# Nanobody substitutions against an HTH merR-type domain

The target is an HTH merR-type domain-containing protein from Planctomycetota.

Target sequence: MRSKPIPSLLTPGRIADQLGVPLPRVLYILSTRPHIRPSARAGCLRLFNNEAVARIRHELNAIDARKGVPHEEQ

Starting nanobody, numbered sequentially like the target: QVQLQESGGGLVQAGGSLRLSCAASGRTFSIAYMGWFRQAPGKEREFVAAINLRNGRTNYADSVKGRFTISRDNAKNTVYLQMNSLKPEDTAVYYCAALVELSDDYYKIYWGQGTQVTVSS

All structures and binding effects here are computed, and none has been measured.

## CDR3 near the target's Cys44

How is predicted binding affected by Y106E/I109Q?

Result: Very negatively. In the starting design, our first incumbent, Tyr106 rests against target Cys44 and Ile109 grazes target Ser31. The mutant has no reliable docked structure, so neither substitution can be singled out.

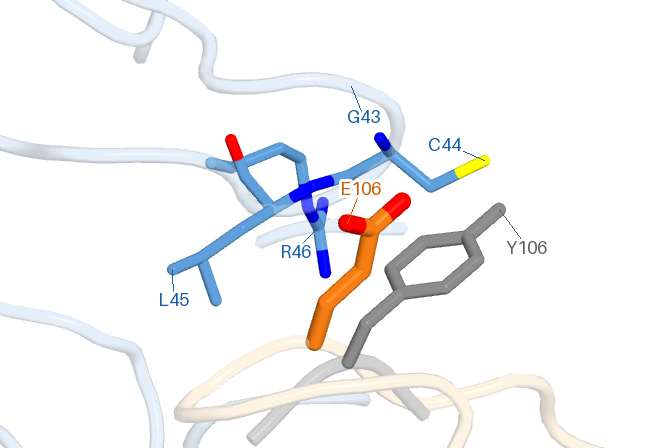
Y106E overlaid on the earlier pose near target Cys44, Leu45 and Arg46, with the old side chain gray, the new one orange and target residues blue. Each close-up shows one of several predicted models, with close polar atoms joined by dashes; only those that persist from model to model count as bonds in the text.

Should Y106E/K108R be avoided?

Result: Yes, predicted binding drops sharply. Lys108 has no consistent target contact, and arginine keeps its charge, yet this mutant cannot be placed reliably either. Suspicion falls on the shared substitution, which replaces the ring beside target Cys44 with a flexible acid, at least in this background.

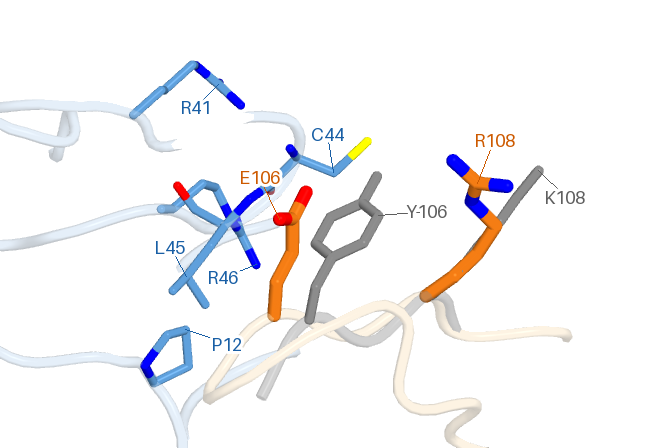
Y106E/K108R overlaid on the earlier pose, with target Pro12, Arg41, Cys44, Leu45 and Arg46.

## CDR1 and CDR2 around the target's Pro22 to Pro24

Is Y33L/D104E a gain-of-affinity pair?

Result: No, it greatly reduces predicted affinity. Tyr33 in CDR1 lies against target Leu23 and Pro24, while Asp104 in CDR3 only brushes target Leu45. No dependable pose emerges. Aromatic rings stack well on proline, so losing the tyrosine is a plausible cause, though it is not isolated.

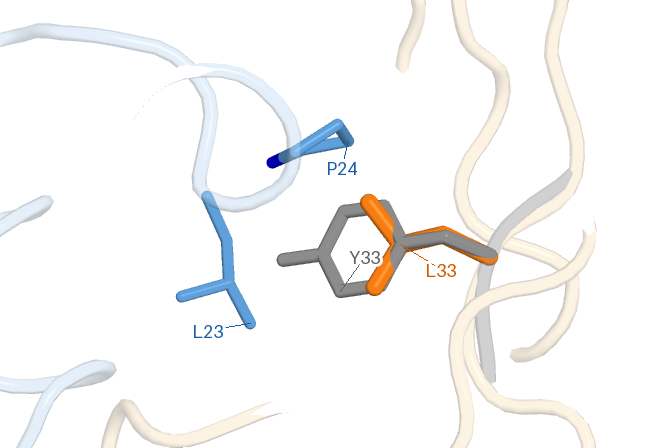
Y33L overlaid on the earlier pose beside target Leu23 and Pro24.

Is the Y33P/N59R mutant predicted to strengthen or weaken binding?

Result: Predicted to weaken it. The nanobody docks differently. Pro33 meets target Ile6 instead of Leu23 and Pro24. In CDR2, Asn59 touched target Pro22, but Arg59 lies along target Ile6, Pro7 and Ser8, hydrogen bonding to the Ile6 backbone and to Ser8. These new contacts apparently cannot replace the original site.

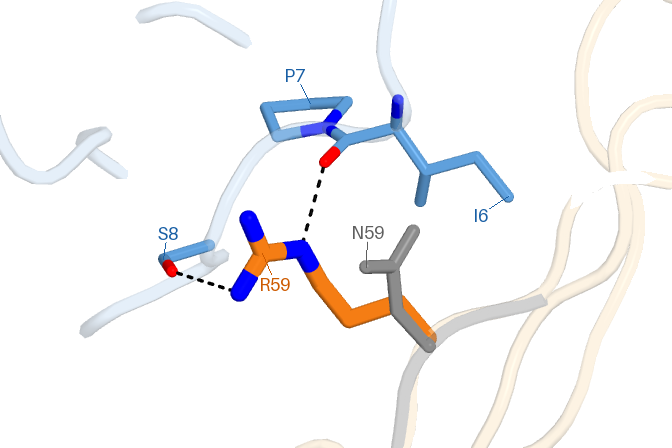
N59R by target Ile6, Pro7 and Ser8, with the old binder overlaid on the new pose.

## CDR3 and its neighbours, from the target's Leu23 to Arg46

Is binding preserved in the L99T/Y106D mutant?

Result: Preserved and, by prediction, greatly improved, making this the new incumbent. Thr99 keeps leucine's contacts with target Leu23 and Leu27 but gives up Pro24. Asp106 touches target Cys44, as tyrosine did, and Asp105 loses its hydrogen bond to target Thr11. The contacts do not explain the gain; perhaps the smaller side chains let CDR3 settle more comfortably.

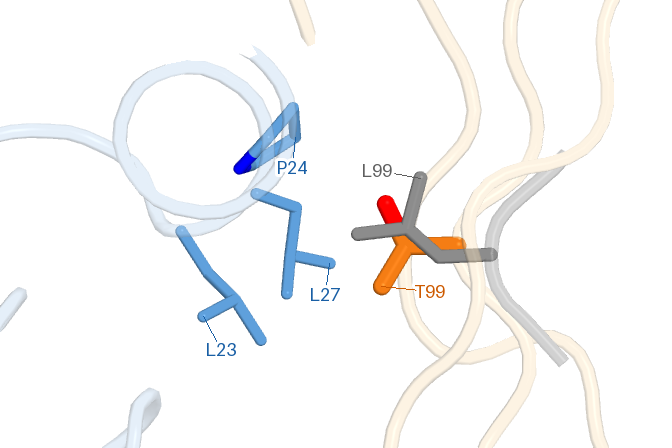
L99T beside target Leu23, Pro24 and Leu27.

How is predicted binding affected by N59M/D106S?

Result: It isn't, really. Met59 touches target Pro22 as asparagine did. Ser106 keeps target Cys44, hydrogen bonds to its backbone and reaches target Leu45, while Asp105 regains its bond to target Thr11. A charge at 106 seems dispensable here, but the incumbent stays.

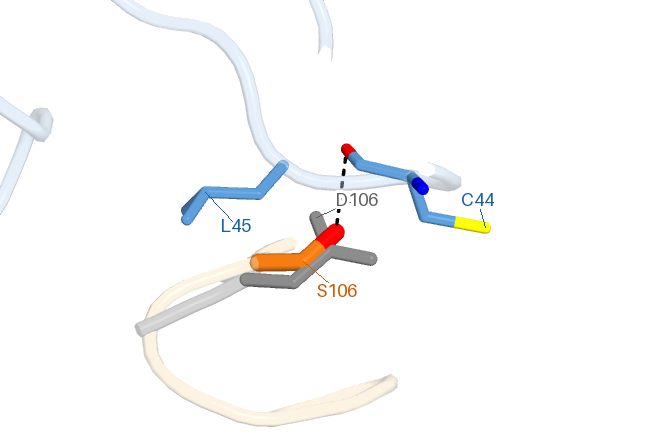
D106S beside target Cys44 and Leu45.

Should N59Q/D105S be avoided?

Result: Yes, predicted binding drops. Gln59 still meets target Pro22, but Ser105 loses aspartate's contact with target Thr11 and merely skims target Leu45. Asp106 gains a salt bridge to target Arg46, which does not rescue the mutant. The loss at 105 looks the likelier cause.

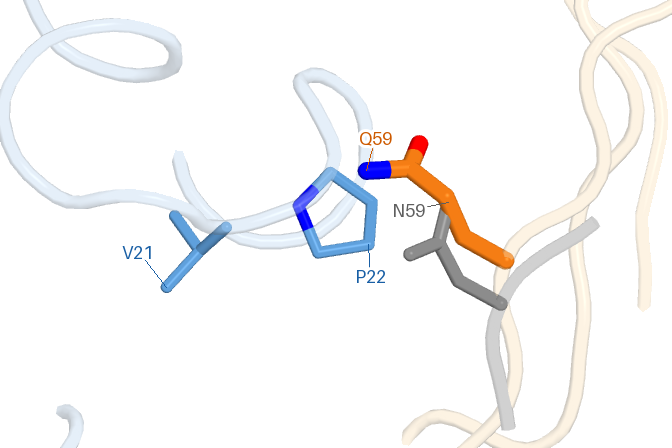
N59Q beside target Val21 and Pro22.

Is Y33I/T99L a gain-of-affinity pair?

Result: No, predicted affinity falls steeply. Tyr33 and Thr99 both touch target Leu23, with Pro24 and Leu27 as their respective other partners, and the mutant has no trustworthy pose. It both removes the ring and restores the larger residue at 99, so either could be responsible.

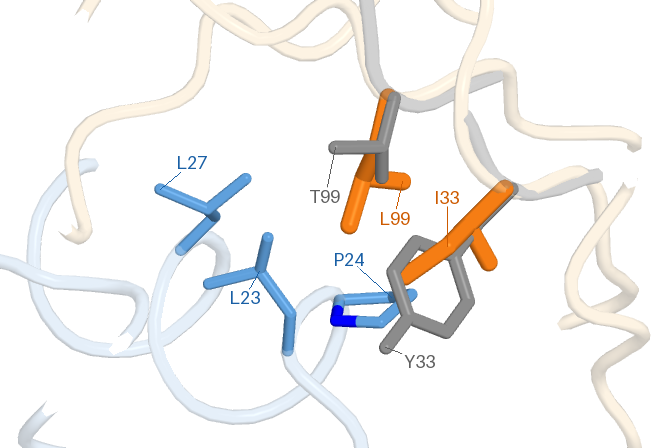
Y33I/T99L overlaid on the earlier pose at target Leu23, Pro24 and Leu27.

Is Y107H/I109V predicted to strengthen or weaken binding?

Result: Predicted to weaken it. His107 retains tyrosine's contacts with target Leu23 and Leu27, and position 109 shifts from target Pro24 to Leu27. Thr99 loses both leucines, although Asp105 gains hydrogen bonds to target Thr11 and the Gly13 backbone. Smaller side chains may cover this hydrophobic patch less well.

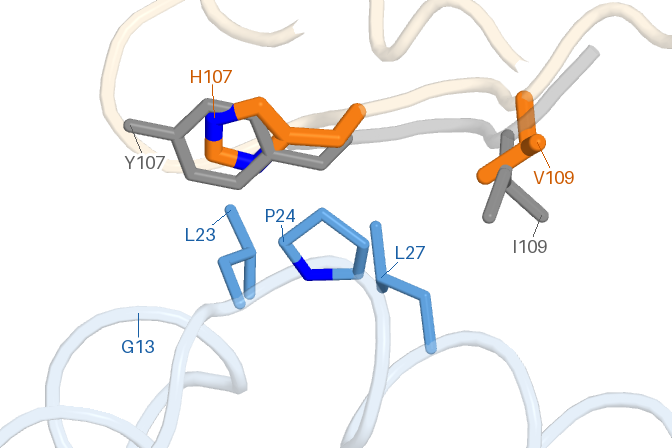
Y107H/I109V with target Gly13, Leu23, Pro24 and Leu27.

Is binding preserved in the D106E/Y107F mutant?

Result: Yes, essentially preserved in the prediction, and the incumbent stays. Phe107 covers target Leu23 and Leu27 as tyrosine did, suggesting that the hydroxyl is expendable. Glu106 keeps target Cys44 and adds a salt bridge and a backbone hydrogen bond with target Arg46, for no net gain. Glutamate at 106 is therefore tolerable in some settings.

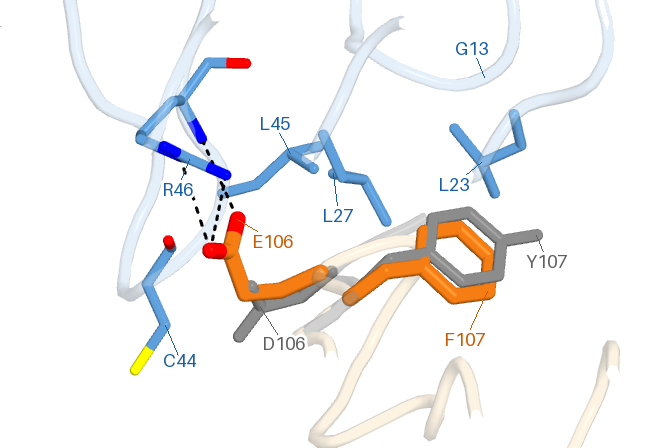
D106E/Y107F with target Gly13, Leu23, Leu27, Cys44, Leu45 and Arg46.

How is predicted binding affected by L102I/I109Q?

Result: Positively, and this mutant becomes the incumbent. Neither residue at 102 makes a lasting target contact. Ile109 touched target Pro24; Gln109 keeps that contact, hydrogen bonds to the proline's backbone and reaches target Leu27. Asp105 also recovers its bond to target Thr11.

Glutamine suits a helix surface offering both nonpolar side chains and an accessible carbonyl. Still, Ile102 may help shape the loop, and I109Q fared badly alongside Y106E, so context seems to matter.

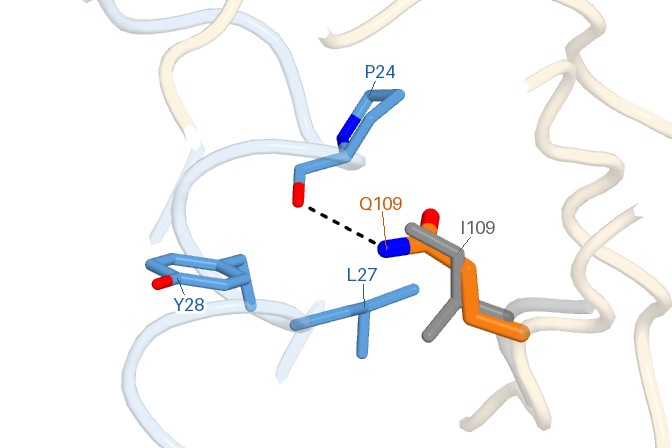
I109Q beside target Pro24, Leu27 and Tyr28.

Should T99L/D106E be avoided?

Result: Yes, predicted binding drops sharply. In the current incumbent, Thr99 touches target Leu23 and Leu27, while Asp106 nestles against target Pro12, Leu45 and Arg46, forming a salt bridge and a backbone hydrogen bond with the arginine. The mutant yields no credible pose. Every design combining Leu99 with Glu106 has behaved this way, hinting that the loop accommodates that pair poorly.

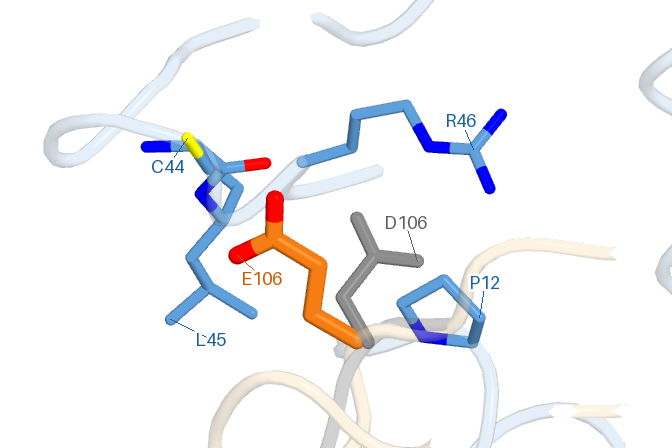
D106E overlaid on the earlier pose at target Pro12, Cys44, Leu45 and Arg46.

Is S103N/Y107M a gain-of-affinity pair?

Result: No, it reduces predicted affinity substantially. Ser103 sits against target Cys44 and Leu45, whereas Asn103 hardly reaches Cys44. Met107 still touches target Leu23 and Leu27, and its backbone hydrogen bonds to target Arg46, but Asp105 loses its bond to target Thr11. A poorer fit at 103 and the missing ring at 107 could both contribute.

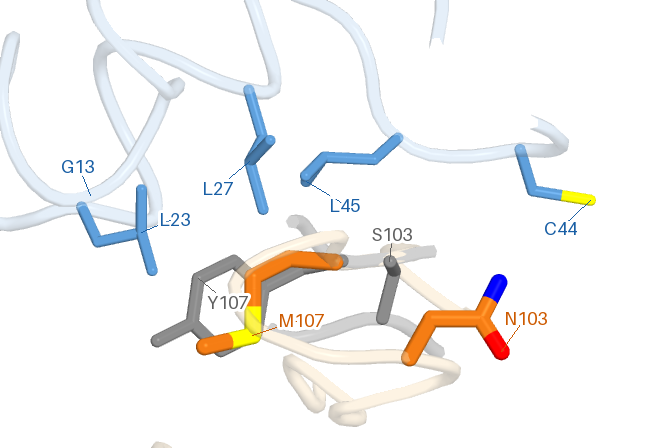
S103N/Y107M with target Gly13, Leu23, Leu27, Cys44 and Leu45.

Is D106E/Y107Q predicted to strengthen or weaken binding?

Result: Predicted to weaken it. Glu106 trades aspartate's contacts with target Pro12, Leu45 and Arg46 for Cys44, and Gln107 keeps target Leu23 but loses Leu27. D106E was tolerated alongside Phe107 in the previous incumbent, which suggests that a polar chain is a poor stand-in for the ring.

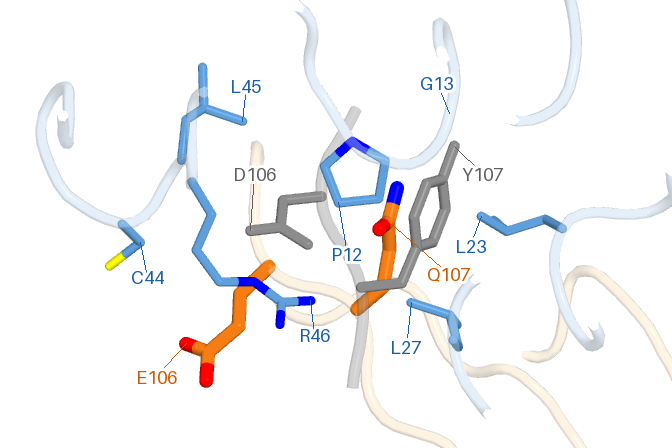
D106E/Y107Q with target Pro12, Gly13, Leu23, Leu27, Cys44, Leu45 and Arg46.

## CDR3 positions 103 to 106

Is binding preserved in the D104Y/D105I mutant?

Result: No, it is predicted to be reduced. Asp104 only brushes target Thr11 and Leu45, and Tyr104 finds no stable partner. Asp105 hydrogen bonds to target Thr11 and the backbones of Gly13 and Arg14; Ile105 simply leans on target Thr11 and Leu45. Aspartate suits the start of a helix, where backbone NH groups are exposed, and isoleucine's side chain cannot accept their hydrogen bonds.

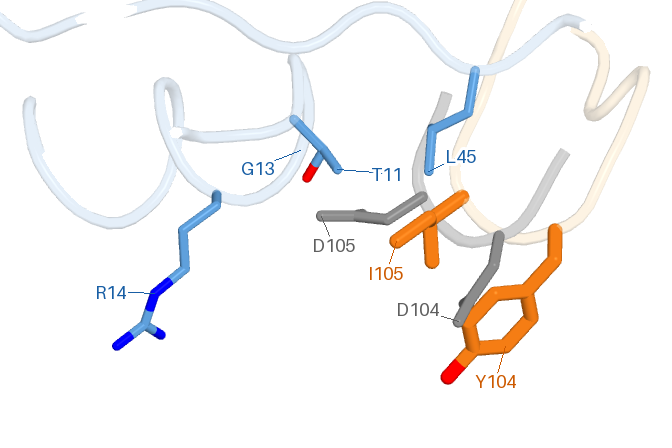
D104Y/D105I with target Thr11, Gly13, Arg14 and Leu45.

How is predicted binding affected by D104Y/D106N?

Result: Hardly at all, so the incumbent stays. Tyr104 just grazes target Leu45. Asn106 gives up target Pro12, Leu45 and Arg46, salt bridge included, for Cys44, while Asp105 gains a hydrogen bond to the target's Gly13 backbone. Since D104Y is tolerated here, D105I probably caused the previous mutant's decline.

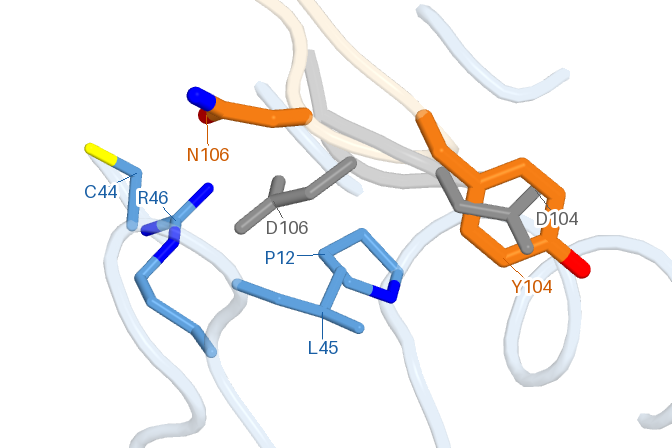
D104Y/D106N with target Pro12, Cys44, Leu45 and Arg46.

Should S103W/D106W be avoided?

Result: Yes, predicted binding drops. Trp103 loses serine's contacts with target Cys44 and Leu45. Trp106 touches target Cys44 instead of Pro12, Leu45 and Arg46. Asn106 made that same exchange without penalty, so the likelier problems are bulk or the loss at 103.

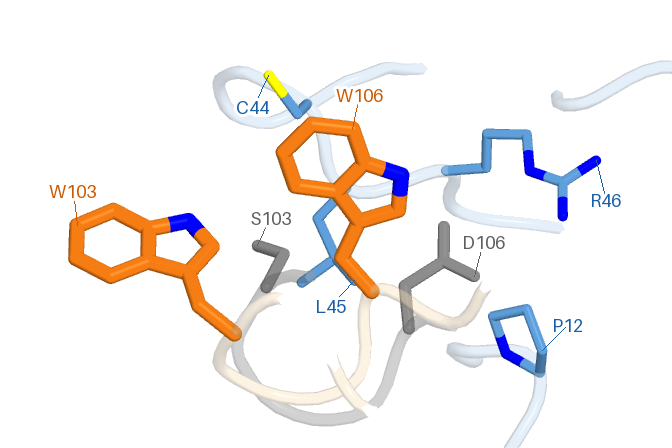
S103W/D106W with target Pro12, Cys44, Leu45 and Arg46.

## The whole interface

The best design carries L99T/L102I/Y106D/I109Q. It is predicted to bind much better than the starting nanobody, and its interface is modelled with confidence.

Final sequence: QVQLQESGGGLVQAGGSLRLSCAASGRTFSIAYMGWFRQAPGKEREFVAAINLRNGRTNYADSVKGRFTISRDNAKNTVYLQMNSLKPEDTAVYYCAATVEISDDDYKQYWGQGTQVTVSS

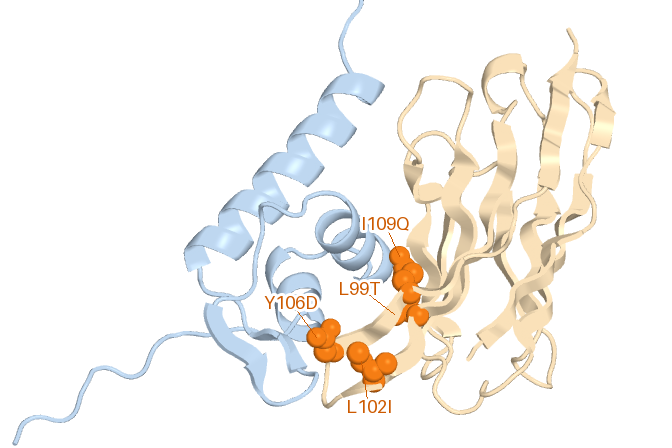
The final complex, with the target pale blue, the binder pale orange and side chains that differ from the start shown as orange spheres.

On the target helix bearing Leu23, Pro24 and Leu27, the predictions favor aromatic cover: Tyr33, and tyrosine or phenylalanine at 107. Beside these they prefer the compact Thr99 and a Gln109 that hydrogen bonds to the target's Pro24 backbone.

The framework, never varied here, supplies further contacts. Phe37, Arg45 and Trp111 gather around target Tyr28, and Phe47 meets target Pro22 and Arg25. Glu44 hydrogen bonds to target Tyr28 and forms salt bridges with target Arg33 and Arg66.

Within CDR3, the predictions favor Asp105 for hydrogen bonding around target Thr11, Gly13 and Arg14, and a small Ser103 against target Cys44 and Leu45. Position 106 does well with a small polar residue: aspartate can pair with target Arg46, but serine and asparagine are tolerated. Position 104 accepts tyrosine, and 59 accepts methionine.

They argue against removing the rings at 33 or 107, replacing Asp105, enlarging 103, putting a bulky aromatic at 106, or returning to Leu99, especially with Glu106. Because every substitution came with a partner, these single-position preferences remain inferences.